Researcher: The target is a probable TetR family transcriptional regulator from Nocardiaceae.

Target sequence: MPERREQIADAAIAIIAREGMRALTHRAVDRALDLPGGSTSYYFRTRRALIESAVRRLAERSRQEFETTAAPPLDLASLAEGVARSLDRLLHTRHDDVVARHALTVELSGDAELHALLATCLFSRARATELFDALGVTDPENAGADFVSVVEGLVFDRFAGARSLDGIEPGTERSVRQLARAVESYLRGVTA

Starting nanobody: QVQLQESGGGLVQPGGSLRLSCAASGFTFSNYILSWVRQAPGEGREWVSSISSDGGSTYYADSVKGRFTIARDNVKNTLYLLMDSLKSDDTAVYYCARPSGSFLFNFRVYWGQGTQVTVSS

Folding the sequences together gives this model.
Amino acid sequence: MPERREQIADAAIAIIAREGMRALTHRAVDRALDLPGGSTSYYFRTRRALIESAVRRLAERSRQEFETTAAPPLDLASLAEGVARSLDRLLHTRHDDVVARHALTVELSGDAELHALLATCLFSRARATELFDALGVTDPENAGADFVSVVEGLVFDRFAGARSLDGIEPGTERSVRQLARAVESYLRGVTA
Amino acid sequence: QVQLQESGGGLVQPGGSLRLSCAASGFTFSNYILSWVRQAPGEGREWVSSISSDGGSTYYADSVKGRFTIARDNVKNTLYLLMDSLKSDDTAVYYCARPSGSFLFNFRVYWGQGTQVTVSS
């Protein structure tokens, strides 16, 4: 059943995010979904297949796009705030996806196919390239790639690094301001 | 399909004036912020001006403040740029642009084909 496969992948993501990669087993998923033993292995025979289902589910959710009317003016302060609100939304409403993607990326760094798929989740180098092209940067592909590196680091630090210890709650103006200050500094440096 | 078509460019003397127009179709015009962006030969793109969806807020780069005026007509689905006191530095292709989406996720700019403005004596 397509619905059951998605439920299993979502449970795998949650287990990875909350308990780590070693906690992900077929049995753990069966318990999390209150399913009879063997249920998860019917849909995903191996641990590799189960991991792959989580990666593809993350990639699928990352490709969902909705056109909005909320794009800001293209001055640097407005751009920094817009980016910061998007990063804060990830931390607030997609926390498990962010954590699981990071854990999977480290675990699967030696798996060329799955690692490449994870690299396209949550942060789009293509969309960042379009931003820096619009800003008139001479090498927008590299500026975009470097920008993705910077924002990935800001997000990681908020959920797992030193900033995670500062008591900054996602979904608050304090959270957005902390992110916006860092993003604006980068944007001004790369566009100078 | 989103379509943006600029017109009104041309050759003008320093100190002169031009009015650019951008005819829009394929989307609900009154829902979007719209922008003018220019590109001089051999240079990157430079943001010029933006206007809010209802026209109530306008934004200008420092290089054009006091000389350029952005406007929109949500009945005719048309964006305008009135350019006064033109300088040689204003020589560029001027693009109508509709930025949309969330940054890093689905951000995109829809561009027109551009109209040439040349300021020379």
């Amino acid at each position: 059943m397509p619905e059951r496969r998605e439920q299993i992948a979502d449970a795998a993501i949650a287990i990875i995010a909350r308990e780590g990669m070693r906690a992900l087993t077929h049995r753990a998923v069966d318990r999390a979904l209150d399913l009879p033993g063997g249920s998860t292995s019917y849909y995903f025979r191996t641990r590799r297949a189960l991991i792959e289902s989580a990666v593809r589910r993350l990639a699928e959710r990352s490709r969902q796009e909705f056109e909005t009317t909320a794009a800001p003016p293209l001055d640097l302060a407005s751009l920094a705030e817009g980016v910061a609100r998007s990063l804060d939304r990830l931390l607030h409403t997609r926390h498990d996806d962010v954590v699981a993607r990071h854990a999977l990326t480290v675990e699967l760094s030696g798996d060329a196919e799955l690692h490449a798929l994870l690299a396209t989740c949550l942060f789009s180098r293509a969309r960042a390239t379009e931003l820096f092209d619009a800003l008139g940067v001479t090498d927008p592909e590299n500026a975009g790639a470097d920008f993705v590196s910077v924002v990935e680091g800001l997000v990681f630090d908020r959920f797992a690094g030193a900033r995670s210890l500062d008591g900054i709650e996602p979904g608050t103006e304090r959270s957005v301001r902390q992110l916006a200050r860092a993003v604006e500094s980068y944007l001004r440096g790369v566009t100078a | 399909q989103v379509q943006l078509q600029e017109s009104g460019g041309g050759l003008v003397q320093p100190g002169g004036s031009l009015r650019l127009s951008c005819a829009a179709s394929g989307f609900t015009f009154s829902n979007y912020i719209l922008s003018w962006v220019r590109q001089a030969p051999g240079e990157g793109r430079e943001w010029v001006s933006s206007i809010s969806s209802d026209g109530g807020s306008t934004y200008y780069a420092d290089s054009v403040k006091g000389r350029f005026t952005i406007a929109r007509d949500n009945v005719k689905n048309t964006l305008y740029l009135l350019m006064d006191s033109l300088k040689s530095d204003d020589t560029a292709v001027y693009y109508c642009a509709r930025p949309s989406g969330s940054f890093l996720f689905n951000f995109r700019v829809y561009w027109g084909q551009g109209t040439q403005v040349t300021v020379s004596s």

Modeller: All structures and outcomes here reflect how a predictive model sees the interface, rather than laboratory measurements.

Researcher: Numbering each chain sequentially, what does Y32->V/F103->W/R108->H do to the nanobody?

Modeller: Computed binding goes down sharply. Binder Y32 originally rests on target T69, F103 nestles among target L79, V83 and L131, and R108 sits near the like-charged target R127. The candidate has no reliable placement. Tryptophan may crowd the pocket, though its effect isn't isolated.

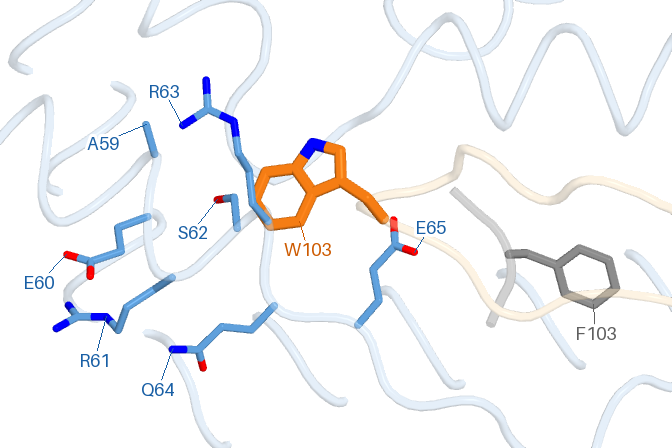
F103->W overlaid on the earlier pose, with target A59 through E65 (old side chain gray, new orange, target blue). In every panel, a dashed line is a polar contact in that particular model; only those that persist from model to model count as bonds in the text.

Researcher: What about S102->H/F105->Y/N106->Y?

Modeller: It is predicted to be strongly deleterious. Beforehand, binder F105 lies against target S86, L90 and L122, and N106 hydrogen-bonds to the target's F66 backbone. No dependable complex emerges afterward, leaving the cause unclear.

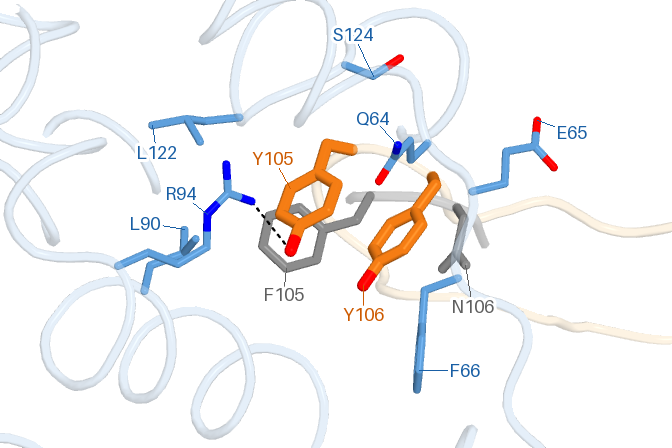
F105->Y/N106->Y with target E65, F66, L90 and L122.

Researcher: And Y32->R/Y59->L/F105->Y?

Modeller: Predicted affinity rises, and this becomes the working design. Binder Y105 trades phenylalanine's largely nonpolar contacts for packing against target E65, a hydrogen bond to R94 and a backbone hydrogen bond to R127. Binder L59 keeps target P73, while R32 lets go of target T69. The new polar contacts may help, but the substitutions share the credit.

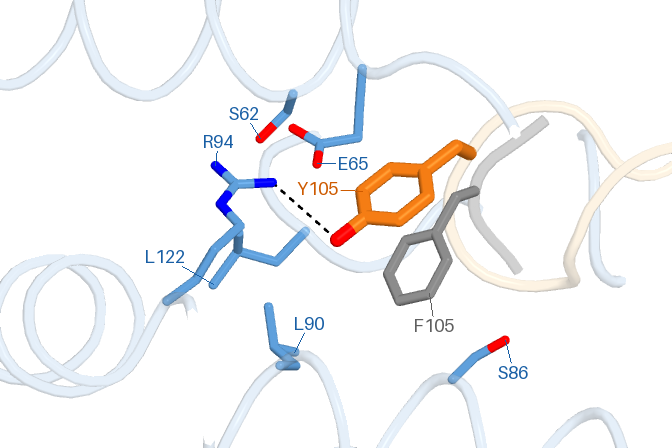
F105->Y with target E65, L90, R94 and L122.

Researcher: From there, how does I33->Y/L104->V/Y105->E fare?

Modeller: It is predicted to be neutral, so it isn't kept. Binder E105 replaces the hydrogen bond to target R94 with a salt bridge, Y33 still meets target P73, and V104 retains target F123. Similar partners may explain the similar result.

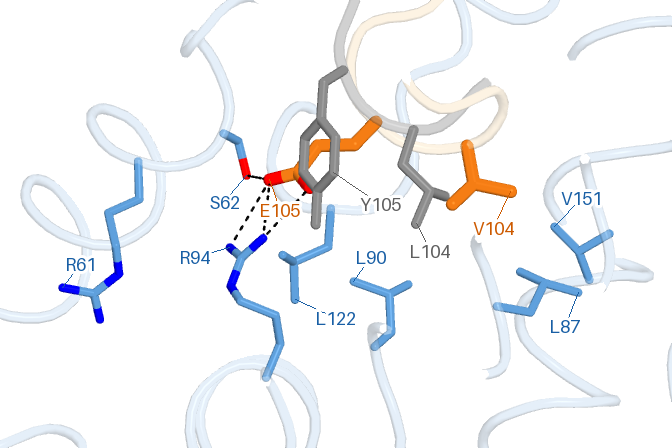
L104->V/Y105->E with target S62, L90, R94 and L122.

Researcher: What happens with I33->S/S35->D/Y105->A?

Modeller: Computed binding goes up, making this the working design. Binder D35 keeps serine's contact with target L74 and adds a hydrogen bond to its backbone, plausibly a useful anchor, since carboxylates are good acceptors. Binder S33 gives up target P73, and A105 keeps target E65 without tyrosine's hydrogen bonds. Binder F103 also gains target L87, and N106 bonds to target R127, so the benefit may be distributed.

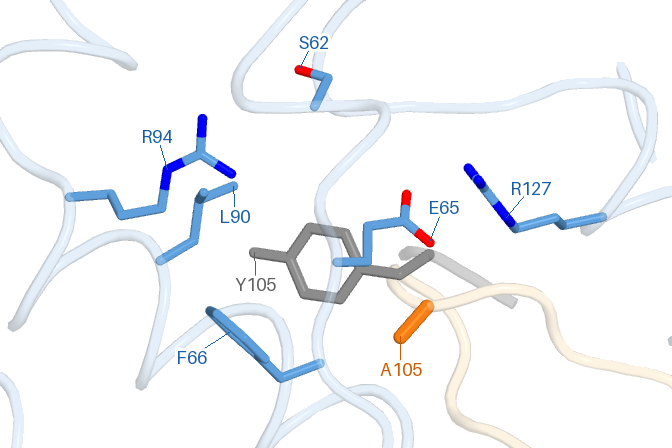
Y105->A with target E65, R94 and R127.

Researcher: How about L59->R/S100->Y/L104->E?

Modeller: Predicted affinity falls. Binder R59 and E104 form salt bridges with target D75 and R89, respectively, but position 104 loses target L90 and F123, and position 59 loses target P73. The charge pairs probably don't repay the lost nonpolar packing.

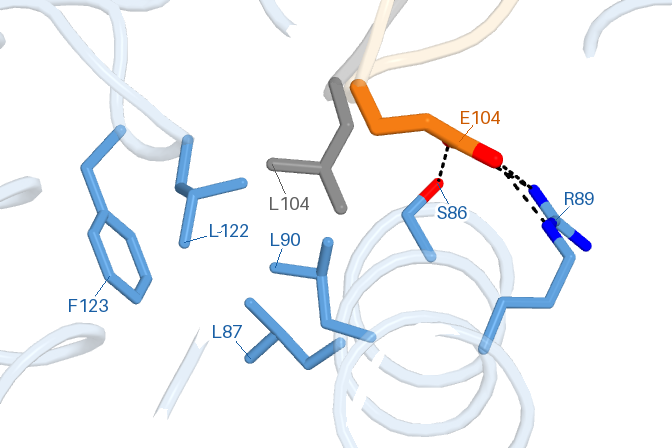
L104->E with target S86, R89, L90 and F123.

Researcher: What does S100->R/S102->H/R108->D do?

Modeller: By the model, that candidate is far less likely to bind. The original residues only graze target E67, A71, S86 and E130, so their contacts don't explain why it cannot be placed convincingly.

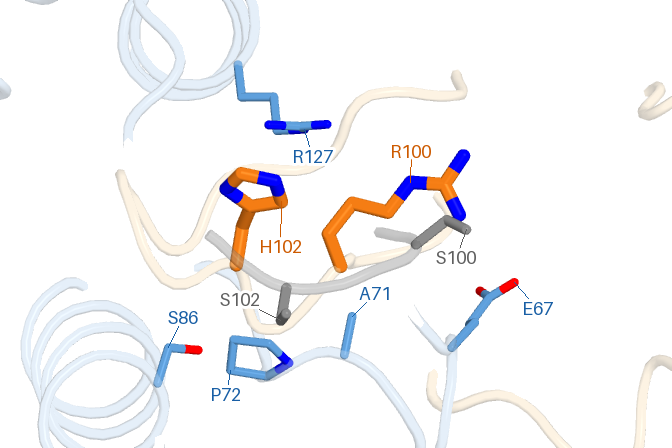
S100->R/S102->H overlaid on the earlier pose, with target E67, A71 and S86.

Researcher: And R32->Y/D35->S/V109->I?

Modeller: This is predicted to diminish binding. Binder S35 still touches target L74 but lacks aspartate's hydrogen bond, a plausible cost. Binder I109 exchanges packing against target A134 for a backbone hydrogen bond to E130, while position 32 stays peripheral.

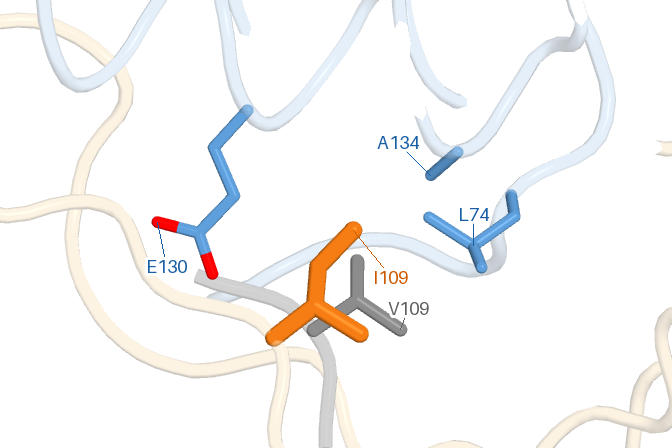
V109->I with target L74, E130 and A134.

Researcher: What comes of S50->Y/P99->M/S102->R?

Modeller: Predicted affinity falls steeply. Binder Y50 and M99 both add contact with target P72, but the nanobody shifts, and F103 loses target L87, A128 and F147. Where binder S102 brushes target S86, arginine approaches target R89 and R94. Charge repulsion and extra bulk could both contribute.

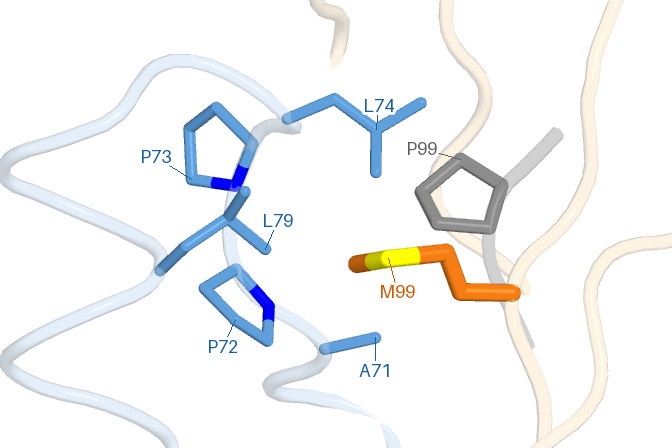
P99->M with target A71, P72, P73 and L74.

Researcher: How does N31->D/S100->I/L104->P compare?

Modeller: Computed binding goes down. Binder positions 31 and 100 remain marginal, and P104 preserves leucine's contacts with target L90 and F123. However, binder A105 loses target E65, and R108 nears the positive target R127. Proline's constrained backbone may be rearranging the loop.

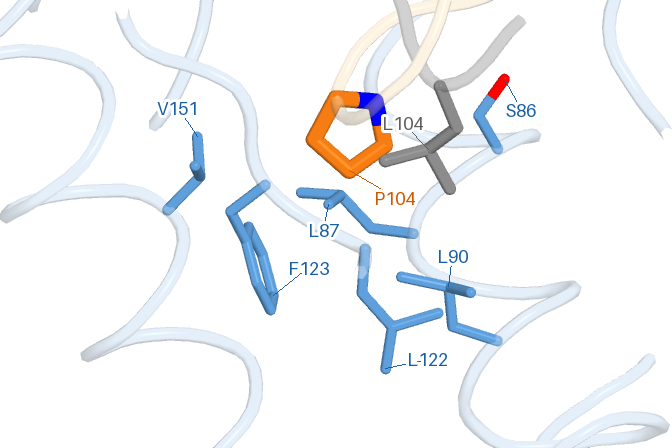
L104->P with target L87, L90 and F123.

Researcher: What about D35->A/S100->M/N106->K?

Modeller: These are predicted to diminish binding greatly, and no trustworthy arrangement results. Alanine cannot reproduce binder D35's hydrogen bond to target L74. Lysine puts a positive charge where binder N106 bonds to target R127, which might repel it.

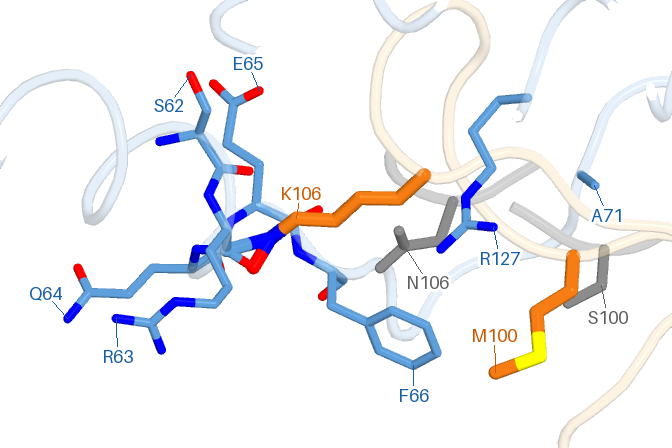
S100->M/N106->K with target E65, A71 and R127.

Researcher: And D35->L/P99->L/S100->N?

Modeller: The combination is predicted to be highly deleterious. Binder D35 and P99 both sit against target L74 in the working design. Two leucines would remove a hydrogen bond and perhaps crowd that spot, but the complex is too uncertain to tell.

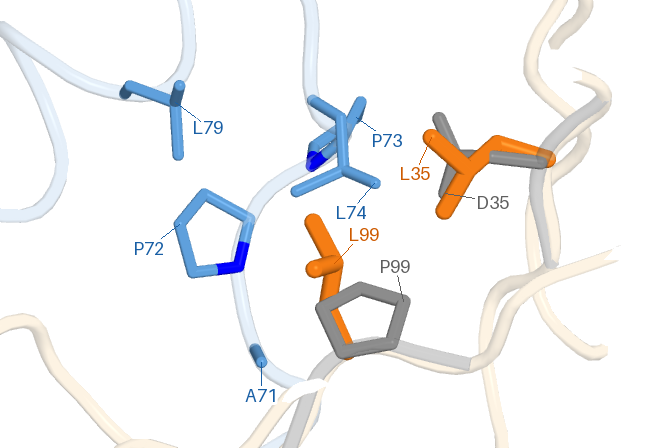
D35->L/P99->L overlaid on the earlier pose, with target A71, P73 and L74.

Researcher: What is the effect of L59->Y/S100->K/S102->G?

Modeller: The model makes this candidate less likely to bind. Binder Y59 adds target D75, and K100 turns a glancing contact with target E67 into a salt bridge. Losses elsewhere may outweigh these: binder F103 leaves target L87 and A128, and R45 loses its hydrogen bond to the target's D133 backbone.

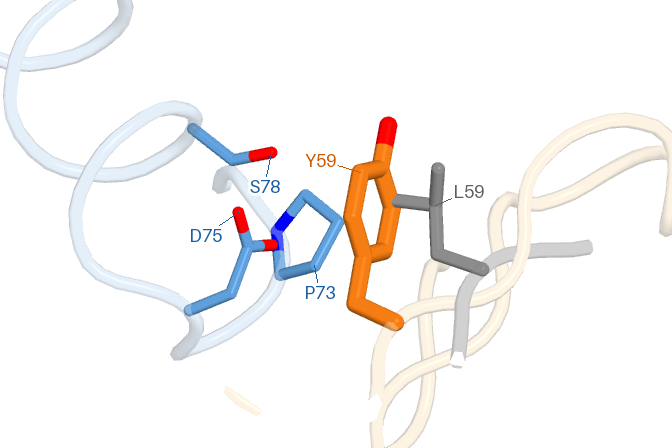
L59->Y with target P73, D75 and S78.

Researcher: How does D35->S/G55->S/F107->L fare?

Modeller: Computed binding goes far down, with no credible placement. Binder G55 has no stable partner, but F107 lies against target E130 and L131. Shrinking that side chain may compound the loss of binder D35's hydrogen bond.

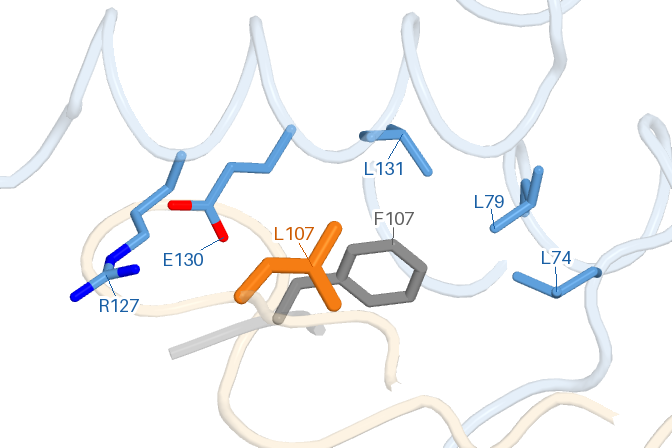
F107->L with target L74, E130 and L131.

Researcher: What happens with D35->M/S50->I/L104->K?

Modeller: Predicted affinity falls a long way, and the new contacts are unresolved. Binder D35 and S50 otherwise hold target L74 and P73, while L104 meets target L90 and F123. Lysine's charge probably suits that nonpolar patch poorly, though any of the substitutions could matter.

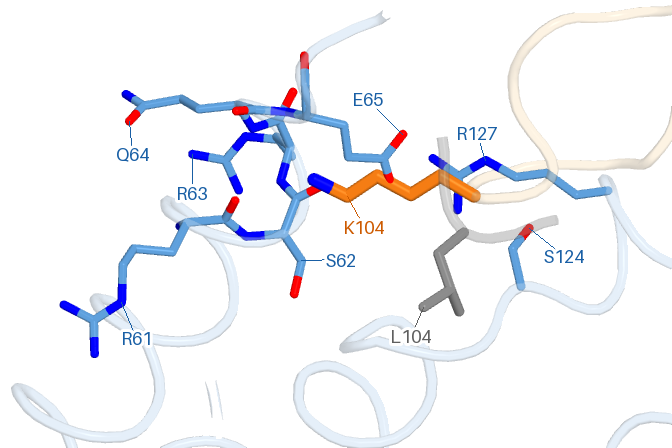
L104->K overlaid on the earlier pose, with target E65, S124 and R127.

Researcher: And A97->L/G101->V/F103->T?

Modeller: It is much less likely to bind, by the model, which finds no convincing orientation. Binder F103 sits among target V83, L87, A128, F147 and V151, a pocket threonine is probably too small to fill. Enlarging binder A97 and G101, which skim the target loop around P72 and L74, may add crowding.

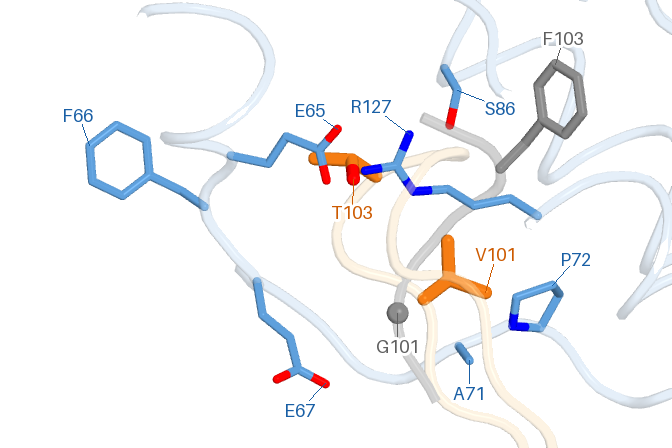
G101->V/F103->T overlaid on the earlier pose, with target E67, A71, P72 and S86.

Researcher: Which design ranks highest overall?

Modeller: The one carrying Y32->R/I33->S/S35->D/Y59->L/F105->A. Its predicted binding is far better than the start's, with moderate confidence in the interface.

Its sequence: QVQLQESGGGLVQPGGSLRLSCAASGFTFSNRSLDWVRQAPGEGREWVSSISSDGGSTLYADSVKGRFTIARDNVKNTLYLLMDSLKSDDTAVYYCARPSGSFLANFRVYWGQGTQVTVSS

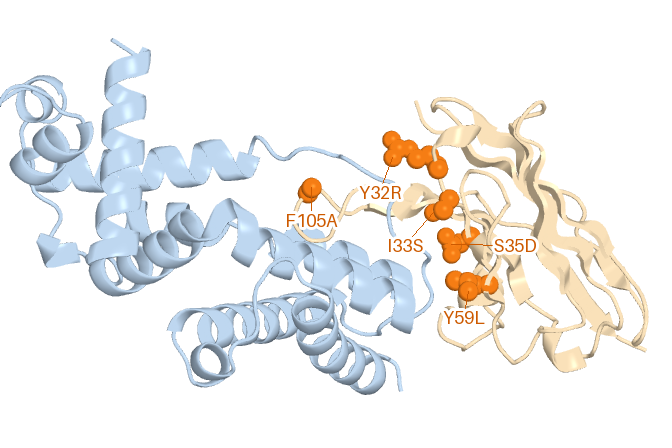
The final complex, target pale blue and binder pale orange, with side chains that differ from the start as orange spheres.

Researcher: What does this target want from a binder?

Modeller: The predictions favor a hydrophobic CDR3 against the target's helices: phenylalanine at binder 103 for the V83/F147 pocket, an aliphatic residue such as leucine at 104 beside target F123, and phenylalanine at 107 against target L131. Binder N106 offers target R127 a neutral hydrogen-bond partner, while position 105 tolerates varied side chains, including alanine.

Along the target's P73/L74 loop, they favor aspartate at binder 35, with packing from binder W47, S50, L59, P99 and V109. Framework R45 and W111 cover target D133 and A134.

They disfavor charge or proline at binder 104, bulky residues at 102, and replacing D35, S100 or F103, and extra salt bridges don't appear to compensate for disturbed packing. Since every substitution comes with others, these preferences remain inferences.